# Side-chain swaps in a nanobody against a BamD-like protein

The target is the outer membrane lipoprotein BamD-like domain-containing protein from Phaeodactylibacter.

Target sequence, possibly a single domain: MKTLNILTFALAALIFTACGDPSRMADEDKPKDRLAEEILALEGTLKKQMDNPTIDTASAVSLIIKSDLFADRFQQDSLTPHFLFKSGAVARGIGQYEKAIDLWDRVVTVYPDFEKVPESLFFQGFTYDNDLENMPKAEEKYEAFLQQFPKHPIAKDAKMLLAVVQSGKSANEVVKEFQQNNQATE

Starting nanobody: QVQLQESGGGLVMTGGSLRLSCAVSGRTVLSFVIAWFRQAPGKEREFVSGMNGFSGSTYSADSVKDRFTISRDKTKNTVYLQMNSLKPEDTAVYYCAAASSRNGVRSTSPERYSYWGQGTQVTVSS

Computed backbone of the complex, before any changes:
Amino acid sequence: MKTLNILTFALAALIFTACGDPSRMADEDKPKDRLAEEILALEGTLKKQMDNPTIDTASAVSLIIKSDLFADRFQQDSLTPHFLFKSGAVARGIGQYEKAIDLWDRVVTVYPDFEKVPESLFFQGFTYDNDLENMPKAEEKYEAFLQQFPKHPIAKDAKMLLAVVQSGKSANEVVKEFQQNNQATE
Amino acid sequence: QVQLQESGGGLVMTGGSLRLSCAVSGRTVLSFVIAWFRQAPGKEREFVSGMNGFSGSTYSADSVKDRFTISRDKTKNTVYLQMNSLKPEDTAVYYCAAASSRNGVRSTSPERYSYWGQGTQVTVSS
Repeated sequence: MKTLNILTFALAALIFTACGDPSRMADEDKPKDRLAEEILALEGTLKKQMDNPTIDTASAVSLIIKSDLFADRFQQDSLTPHFLFKSGAVARGIGQYEKAIDLWDRVVTVYPDFEKVPESLFFQGFTYDNDLENMPKAEEKYEAFLQQFPKHPIAKDAKMLLAVVQSGKSANEVVKEFQQNNQATE
Repeated sequence: QVQLQESGGGLVMTGGSLRLSCAVSGRTVLSFVIAWFRQAPGKEREFVSGMNGFSGSTYSADSVKDRFTISRDKTKNTVYLQMNSLKPEDTAVYYCAAASSRNGVRSTSPERYSYWGQGTQVTVSS
């Protein structure tokens, strides 16, 4: 009888603890504004640590997971493409290259009018090129970027990067050819 | 293969200036964060100044930020360190180093850099 009362008392305490603290809720159950506040707080934390000698991988992983879930739960929210875009950069920063590309792919395909679609498309190509060394995919993304956004400020740099990917030449050879062609135009 | 080659070191009087060059080959400078490190005799290698080769954004150690400027010339695939108002304590071997660029990440730690030059000696005399 006393043992049963102790077990019942412990269960009640656990229930009260879980119900009373939104920060202890699973992310799947958090209200939209709470999840957004947590993502924004993590962005601020990582920004303050930008000059640190080591990466805060735990905060970076938490941001990526929460942003991914926010996009799944709240696809129509105005913050969603912003969270996807920034989490792509964070994912790349901690070596999750395929995850970064997937997050930016959601920006490009689901939010075609979002202001950072050009950058998202370019950074997919840049990550294929520099981190994954997947030259066919890098070429595909750089070409798509240049076709869709030929006047974007990044376009000149994207042309140079694409030329290196396509040619098999050294970067110095490609840079010299661009310099010679520009001098001829001028 | 990615290679880095420093040049421009030498002997200079206190208060003088030098410009170091880091020629990048194998890939475009746009692909890298490039940083200068230095090592004085008997000391640890220390961060001097760094640059995201794509964005052009820079960051520098507090001890040099008013005197040293990092820059790049994309058409020459080269990064520069302009060193002004040189002091005897700036005497060191200067290294350029490169890592894959990462959005929003800055690193002052040598272990974060994958490619290194052989170094160029800077000597500042009284």

All structures and outcomes here are computed predictions rather than measurements, and real binding may differ.

## 1. Serine 31 to proline

In the nanobody's CDR1 loop, Ser31 hydrogen-bonds to target Asn130. What happens when it becomes proline?

Predicted binding is weaker than for the parent, meaning the best design so far, so the swap is dropped. The nanobody cannot be placed reliably on the target. Proline removes the hydroxyl and constrains the backbone, and either could be responsible.

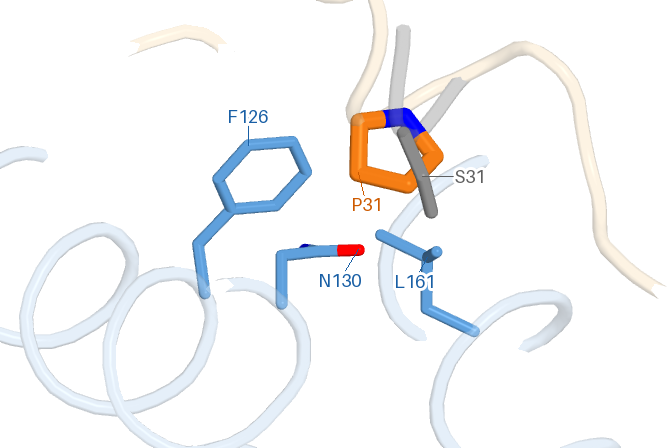
Serine 31 (gray) to proline (orange), laid onto the parent's pose, with target Phe126, Asn130 and Leu161 in blue. Only one of the repeated predictions is pictured each time, with dashes for its possible hydrogen bonds; only those that persist from model to model count as bonds in the text.

## 2. Serine 109 to alanine

Ser109 in CDR3 only grazes target Pro53. Does removing its hydroxyl with a swap to alanine matter?

The prediction is essentially unchanged, and the parent stays. Ala109 makes no steady contact. Nanobody Arg27 trades its salt bridge with target Glu133 for a hydrogen bond to target Asn130, and contacts around nanobody Ser101 and Arg102 shift. The hydroxyl appears dispensable.

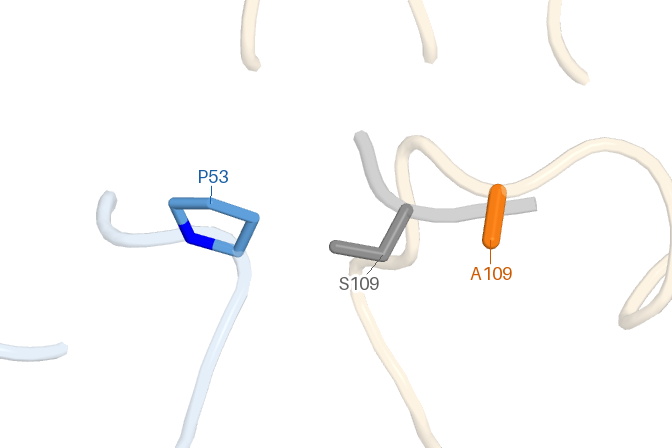
Serine 109 to alanine, with target Pro53.

## 3. Arginine 112 to isoleucine

Arg112 in CDR3 lightly touches target Pro53 and Ile55. How does isoleucine fare beside these nonpolar residues?

It comes out behind in the prediction and is discarded. No dependable binding position emerges, and the arginine's faint contacts do not explain the loss.

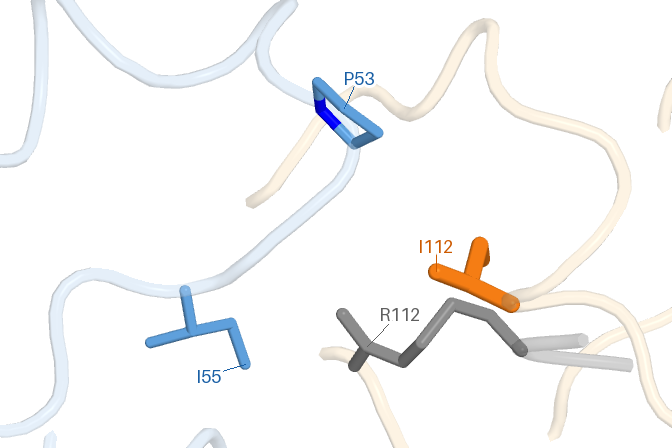
Arginine 112 to isoleucine, with target Pro53 and Ile55.

## 4. Leucine 30 to tyrosine

Leu30 in CDR1 rests against Asp157 and Leu161 on a target helix. What does tyrosine do there?

The swap is expected to reduce affinity, so leucine stays. The modelled complex becomes uncertain. Leucine's shape may fit this helix surface in a way that a longer, flat ring cannot.

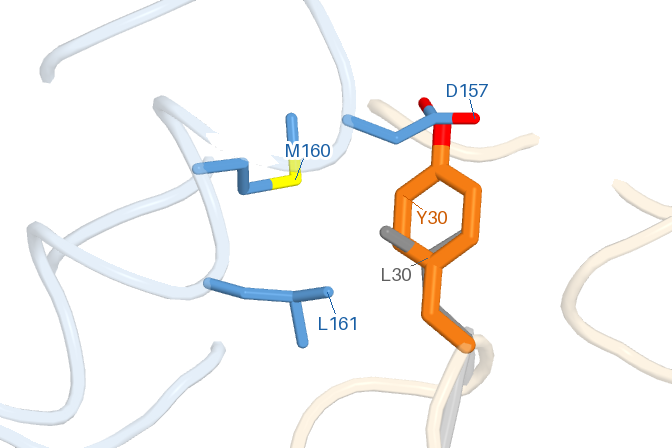
Leucine 30 to tyrosine, laid onto the parent's pose, with target Asp157, Met160 and Leu161.

## 5. Arginine 27 to glutamate

Arg27 in CDR1 forms a salt bridge with target Glu133. What if glutamate reverses its charge?

Predicted binding weakens, and arginine is retained. The new contacts cannot be established, but the swap probably replaces an attraction with repulsion between acidic side chains.

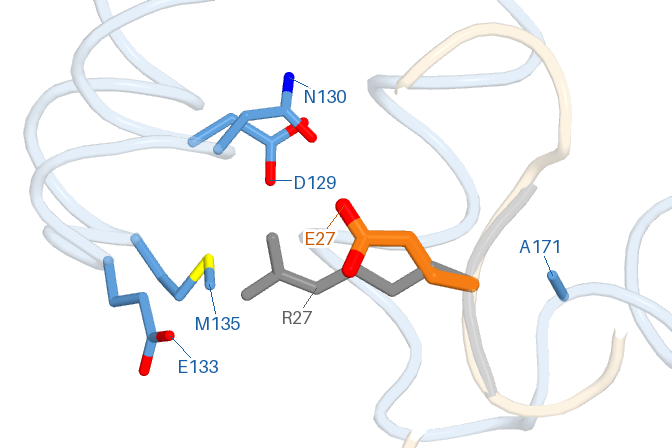
Arginine 27 to glutamate, laid onto the parent's pose, with target Asp129, Asn130 and Glu133.

## 6. Serine 31 to alanine

How does alanine compare with nanobody Ser31, the hydrogen-bond partner of target Asn130?

This design falls behind in the prediction and is set aside. Its placement on the target is unclear. Since alanine removes the hydroxyl without adding bulk, the missing hydrogen bond is the likeliest cause.

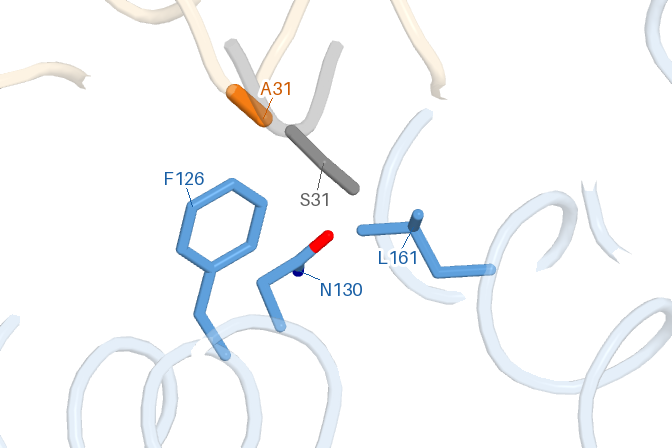
Serine 31 to alanine, with target Phe126, Asn130 and Leu161.

## 7. Glycine 26 to glutamate and serine 31 to leucine

In CDR1, Gly26 brushes target Ala171 while Ser31 bonds to target Asn130. What follows when they become glutamate and leucine?

Together they are expected to reduce affinity, and neither is kept. The model settles on no trustworthy arrangement. Leucine's side chain cannot hydrogen-bond, and glutamate adds charge and limits backbone freedom, so either swap could be at fault.

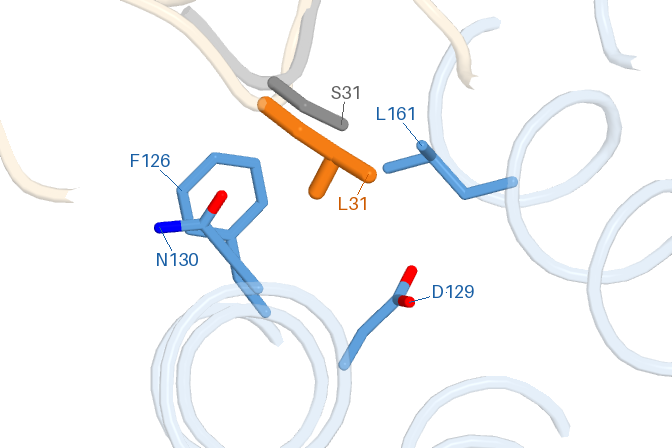
Serine 31 to leucine, with target Phe126, Asp129, Asn130 and Leu161.

## 8. Leucine 30 to phenylalanine and glycine 104 to alanine

Nanobody Leu30 lies against target Asp157 and Leu161, and Gly104 in CDR3 skims target Met50. What comes of enlarging them to phenylalanine and alanine?

Predicted binding is weaker, leaving the parent in place. The contacts are too uncertain to read. A poorly fitting ring at position 30 would echo the tyrosine result, but the alanine's effect cannot be separated out.

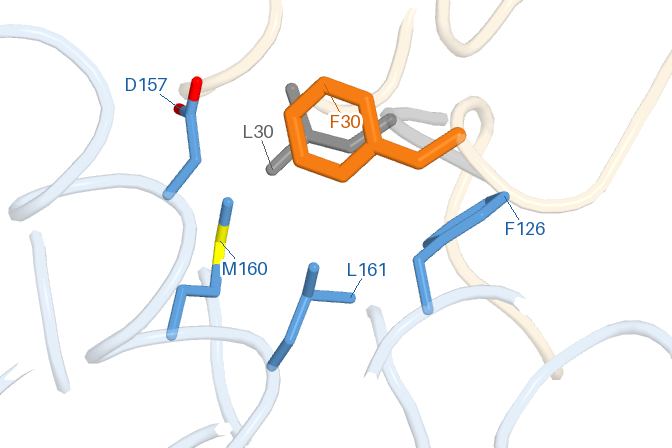
Leucine 30 to phenylalanine, with target Phe126, Asp157, Met160 and Leu161.

## 9. Glycine 26 to serine and serine 31 to threonine

Nanobody Gly26 just reaches target Ala171, and nanobody Ser31 bonds to target Asn130. How do the conservative replacements serine and threonine perform?

The pair comes out behind in the prediction and is dropped. No reliable complex results. Threonine's extra methyl group might misalign its hydroxyl, or the loop might need glycine's flexibility.

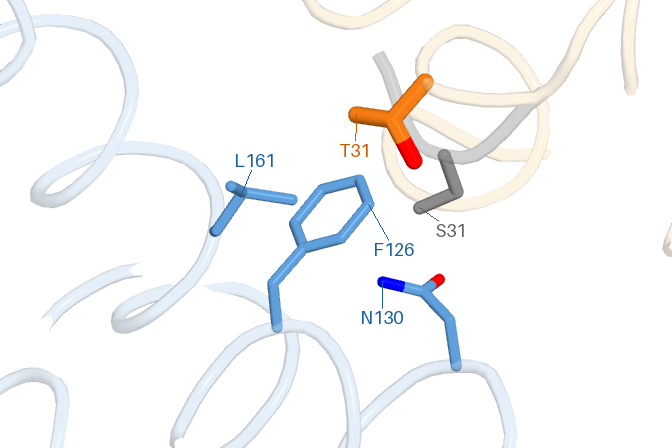
Serine 31 to threonine, laid onto the parent's pose, with target Phe126, Asn130 and Leu161.

## 10. Arginine 102 to serine

Arg102 in CDR3 sits against target Gly93 and hydrogen-bonds to its backbone. What if it shrinks to serine?

Predicted binding is stronger, and this design becomes the parent. Ser102 only brushes target Arg92 and Gly93, but nanobody Ser101 gains a hydrogen bond to target Arg92, as does nanobody Arg27 to target Asn130. A small, neutral residue may let the loop settle and avoid repulsion from the target's arginine. The same bonds appear in design 2 without benefit, so they are unlikely to be the whole explanation.

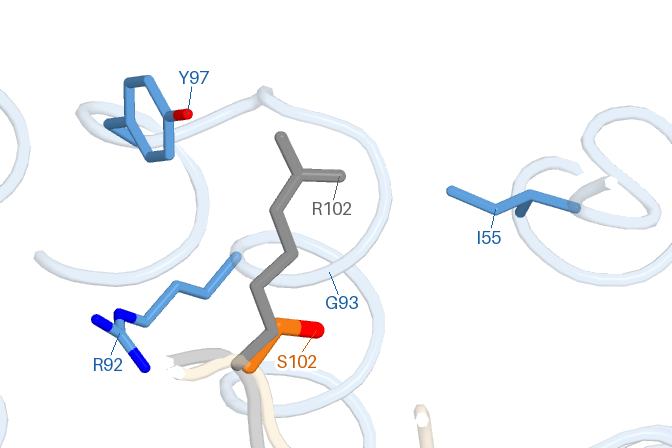
Arginine 102 to serine, with target Ile55, Arg92, Gly93 and Tyr97.

## 11. Serine 109 to asparagine

Nanobody Ser109 now rests against target Pro53. Does the larger asparagine make a difference?

The design comes out about level in the prediction, so serine remains. Asn109 keeps the same contact, suggesting that this position tolerates modest changes in size.

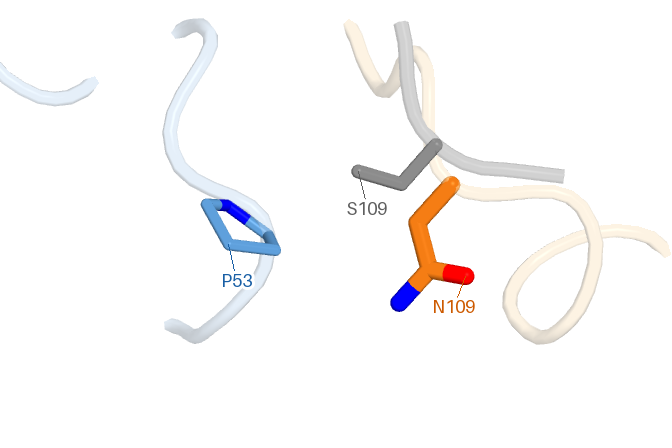
Serine 109 to asparagine, with target Pro53.

## 12. Valine 33 to isoleucine and valine 105 to leucine

Val33 in CDR1 has no lasting target contact, and Val105 in CDR3 grazes target Met50. What happens when they grow to isoleucine and leucine?

The pair is expected to enhance affinity, and both swaps enter the parent. Ile33 still lacks a steady contact, while Leu105 nestles against target Met50 and Thr54. Nanobody Ser101 loses its hydrogen bond to target Arg92. Better packing by leucine is a plausible reason for the gain, though isoleucine could contribute indirectly.

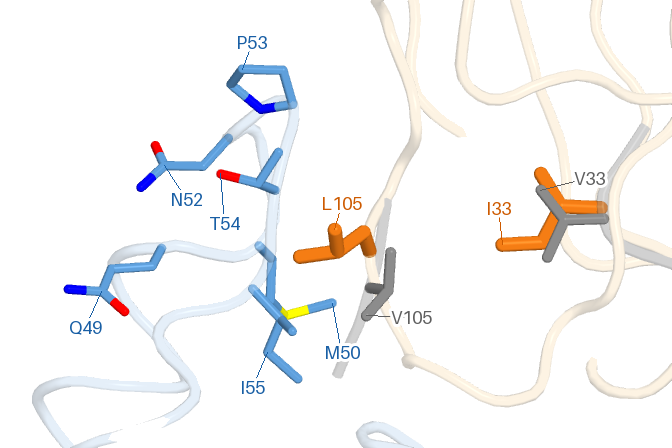
Valine 105 to leucine and valine 33 to isoleucine, with target Met50, Pro53, Thr54 and Ile55.

## 13. Serine 31 to methionine and arginine 106 to lysine

Nanobody Ser31 bonds to target Asn130. Arg106 in CDR3 lies along target Met50 and Asp51, sharing a backbone hydrogen bond with the former. How do methionine at 31 and lysine at 106 fare?

Predicted binding is far weaker, and both are rejected. The nanobody's position becomes uncertain. Losing the serine hydroxyl is a likely contributor, but lysine, despite keeping the charge, may not reproduce arginine's packing.

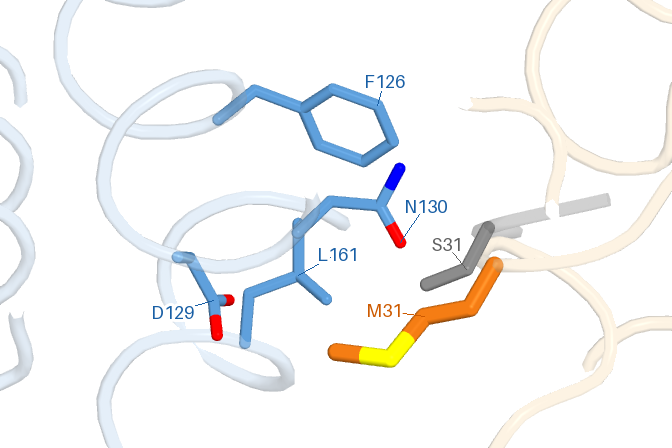
Serine 31 to methionine, with target Phe126, Asp129, Asn130 and Leu161.

## 14. Arginine 27 to valine and leucine 30 to isoleucine

Nanobody Arg27 now forms a salt bridge with target Asp129 and hydrogen-bonds to its backbone and to target Asn130. Nanobody Leu30 leans on target Asp157 and Leu161. What do valine and isoleucine do in their places?

The design comes out far behind in the prediction, so the parent stands. No convincing complex is modelled. Valine cannot supply arginine's polar contacts, and isoleucine branches closer to the backbone than leucine. Either or both may matter.

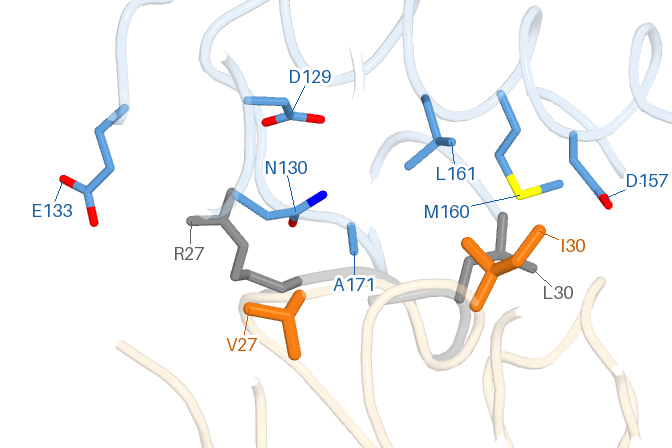
Arginine 27 to valine and leucine 30 to isoleucine, laid onto the parent's pose, with target Asp129, Asn130, Asp157 and Leu161.

## 15. Glycine 26 to aspartate

Nanobody Gly26 makes glancing contact with target Ser170 and Ala171. What is the effect of aspartate here?

It is expected to reduce affinity greatly, and glycine stays. No clear binding position emerges, and the light contacts do not explain so large a loss. The loop may need a backbone shape that glycine adopts easily, or the negative charge may interfere with neighbouring nanobody Arg27.

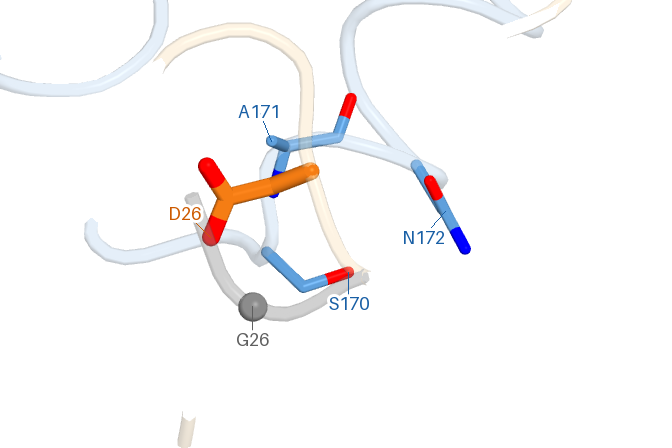
Glycine 26 to aspartate, laid onto the parent's pose, with target Ser170, Ala171 and Asn172.

## 16. Glycine 104 to leucine

Gly104 in CDR3 only skims target Met50. What if it becomes leucine?

This design comes out ahead in the prediction and takes over as parent. Leu104 lightly touches target Ile55, and nanobody Ser101 regains its hydrogen bond to target Arg92. With so little direct contact, leucine may act mainly by steadying the loop.

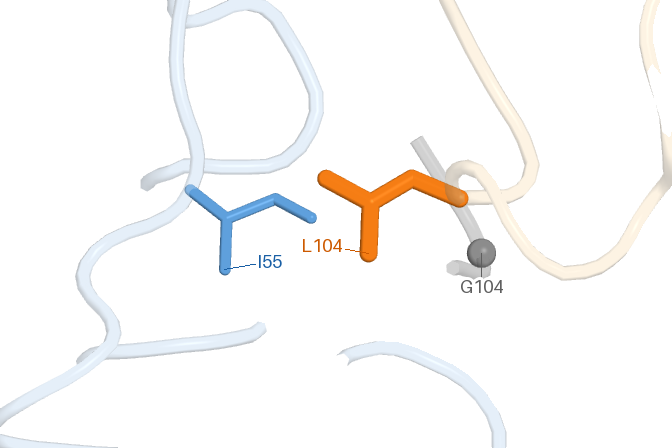
Glycine 104 to leucine, with target Ile55.

## 17. Serine 31 to threonine

Nanobody Ser31 still hydrogen-bonds to target Asn130. How does threonine do as the only swap?

Predicted binding is weaker, so serine is kept. Thr31 presses against target Phe126 and Asn130 without the hydrogen bond, and nanobody Arg27 loses its salt bridge to target Asp129. A hydroxyl alone seems insufficient, perhaps because the added methyl group disturbs the local geometry.

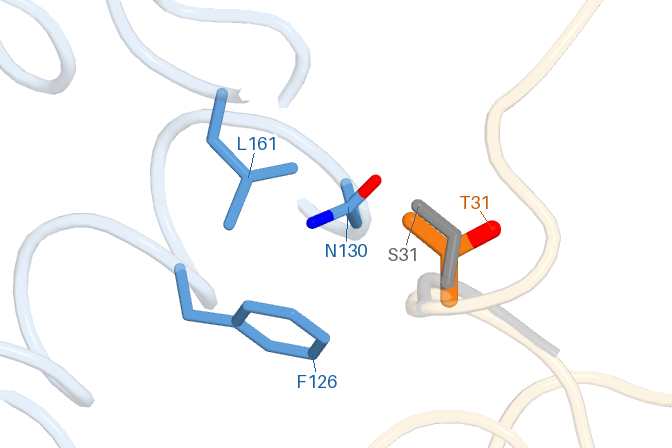
Serine 31 to threonine, with target Phe126, Asn130 and Leu161.

## 18. Serine 102 to isoleucine

Nanobody Ser102 now sits against target Arg92. What changes with the bulkier, nonpolar isoleucine?

The swap is expected to reduce affinity and is not adopted. Ile102 contacts target Gly93 instead, while nanobody Val24 gains a backbone hydrogen bond to target Asn172. With both arginine and isoleucine trailing serine, this spot appears to suit a small polar residue.

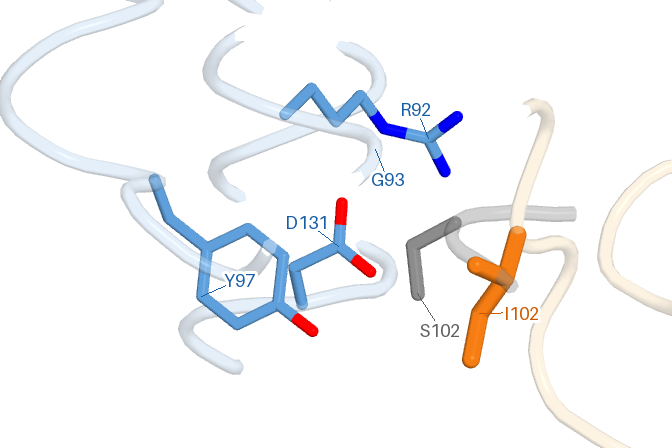
Serine 102 to isoleucine, with target Arg92, Gly93, Tyr97 and Asp131.

## The final design

Design 16 is the best overall. It carries valine 33 to isoleucine, arginine 102 to serine, glycine 104 to leucine and valine 105 to leucine. Its predicted binding is far stronger than the starting nanobody's, although the interface is modelled with only moderate confidence.

Final nanobody: QVQLQESGGGLVMTGGSLRLSCAVSGRTVLSFIIAWFRQAPGKEREFVSGMNGFSGSTYSADSVKDRFTISRDKTKNTVYLQMNSLKPEDTAVYYCAAASSSNLLRSTSPERYSYWGQGTQVTVSS

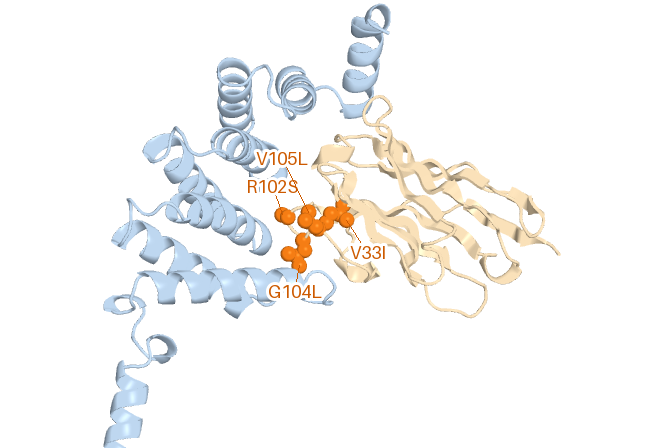
The whole final complex, with the target pale blue, the nanobody pale orange and side chains that differ from the start as orange spheres.

## What does this target want from a binder?

The predictions favor preserving the CDR1 contacts: a positive Arg27 facing target Asp129, Asn130 and Glu133, an aliphatic Leu30 against target Asp157 and Leu161, and a small Ser31 hydrogen-bonding to target Asn130. They also favor keeping glycine at nanobody position 26.

In CDR2, aromatic Phe54 meets target Phe122, Phe123 and Ile154, while framework Lys74 forms a salt bridge with target Asp157. Both hold these contacts in the starting and final models, but their importance is untested.

In CDR3, the predictions favor a small serine at 102 beside target Arg92, and leucines at 104 and 105 near the target's Met50 to Ile55 loop, though Leu105 is tested only alongside nanobody Ile33. Nanobody Ser101 hydrogen-bonds to target Arg92, nanobody Arg106 pairs with target Asp51, and nanobody Arg112 bonds to the backbone of target Pro53. Position 109 accepts alanine or asparagine.

On the nanobody, the predictions argue against aspartate at 26, charge reversal at 27, aromatic rings at 30, bulk at 102, isoleucine at 112 and every replacement tried for Ser31, even threonine.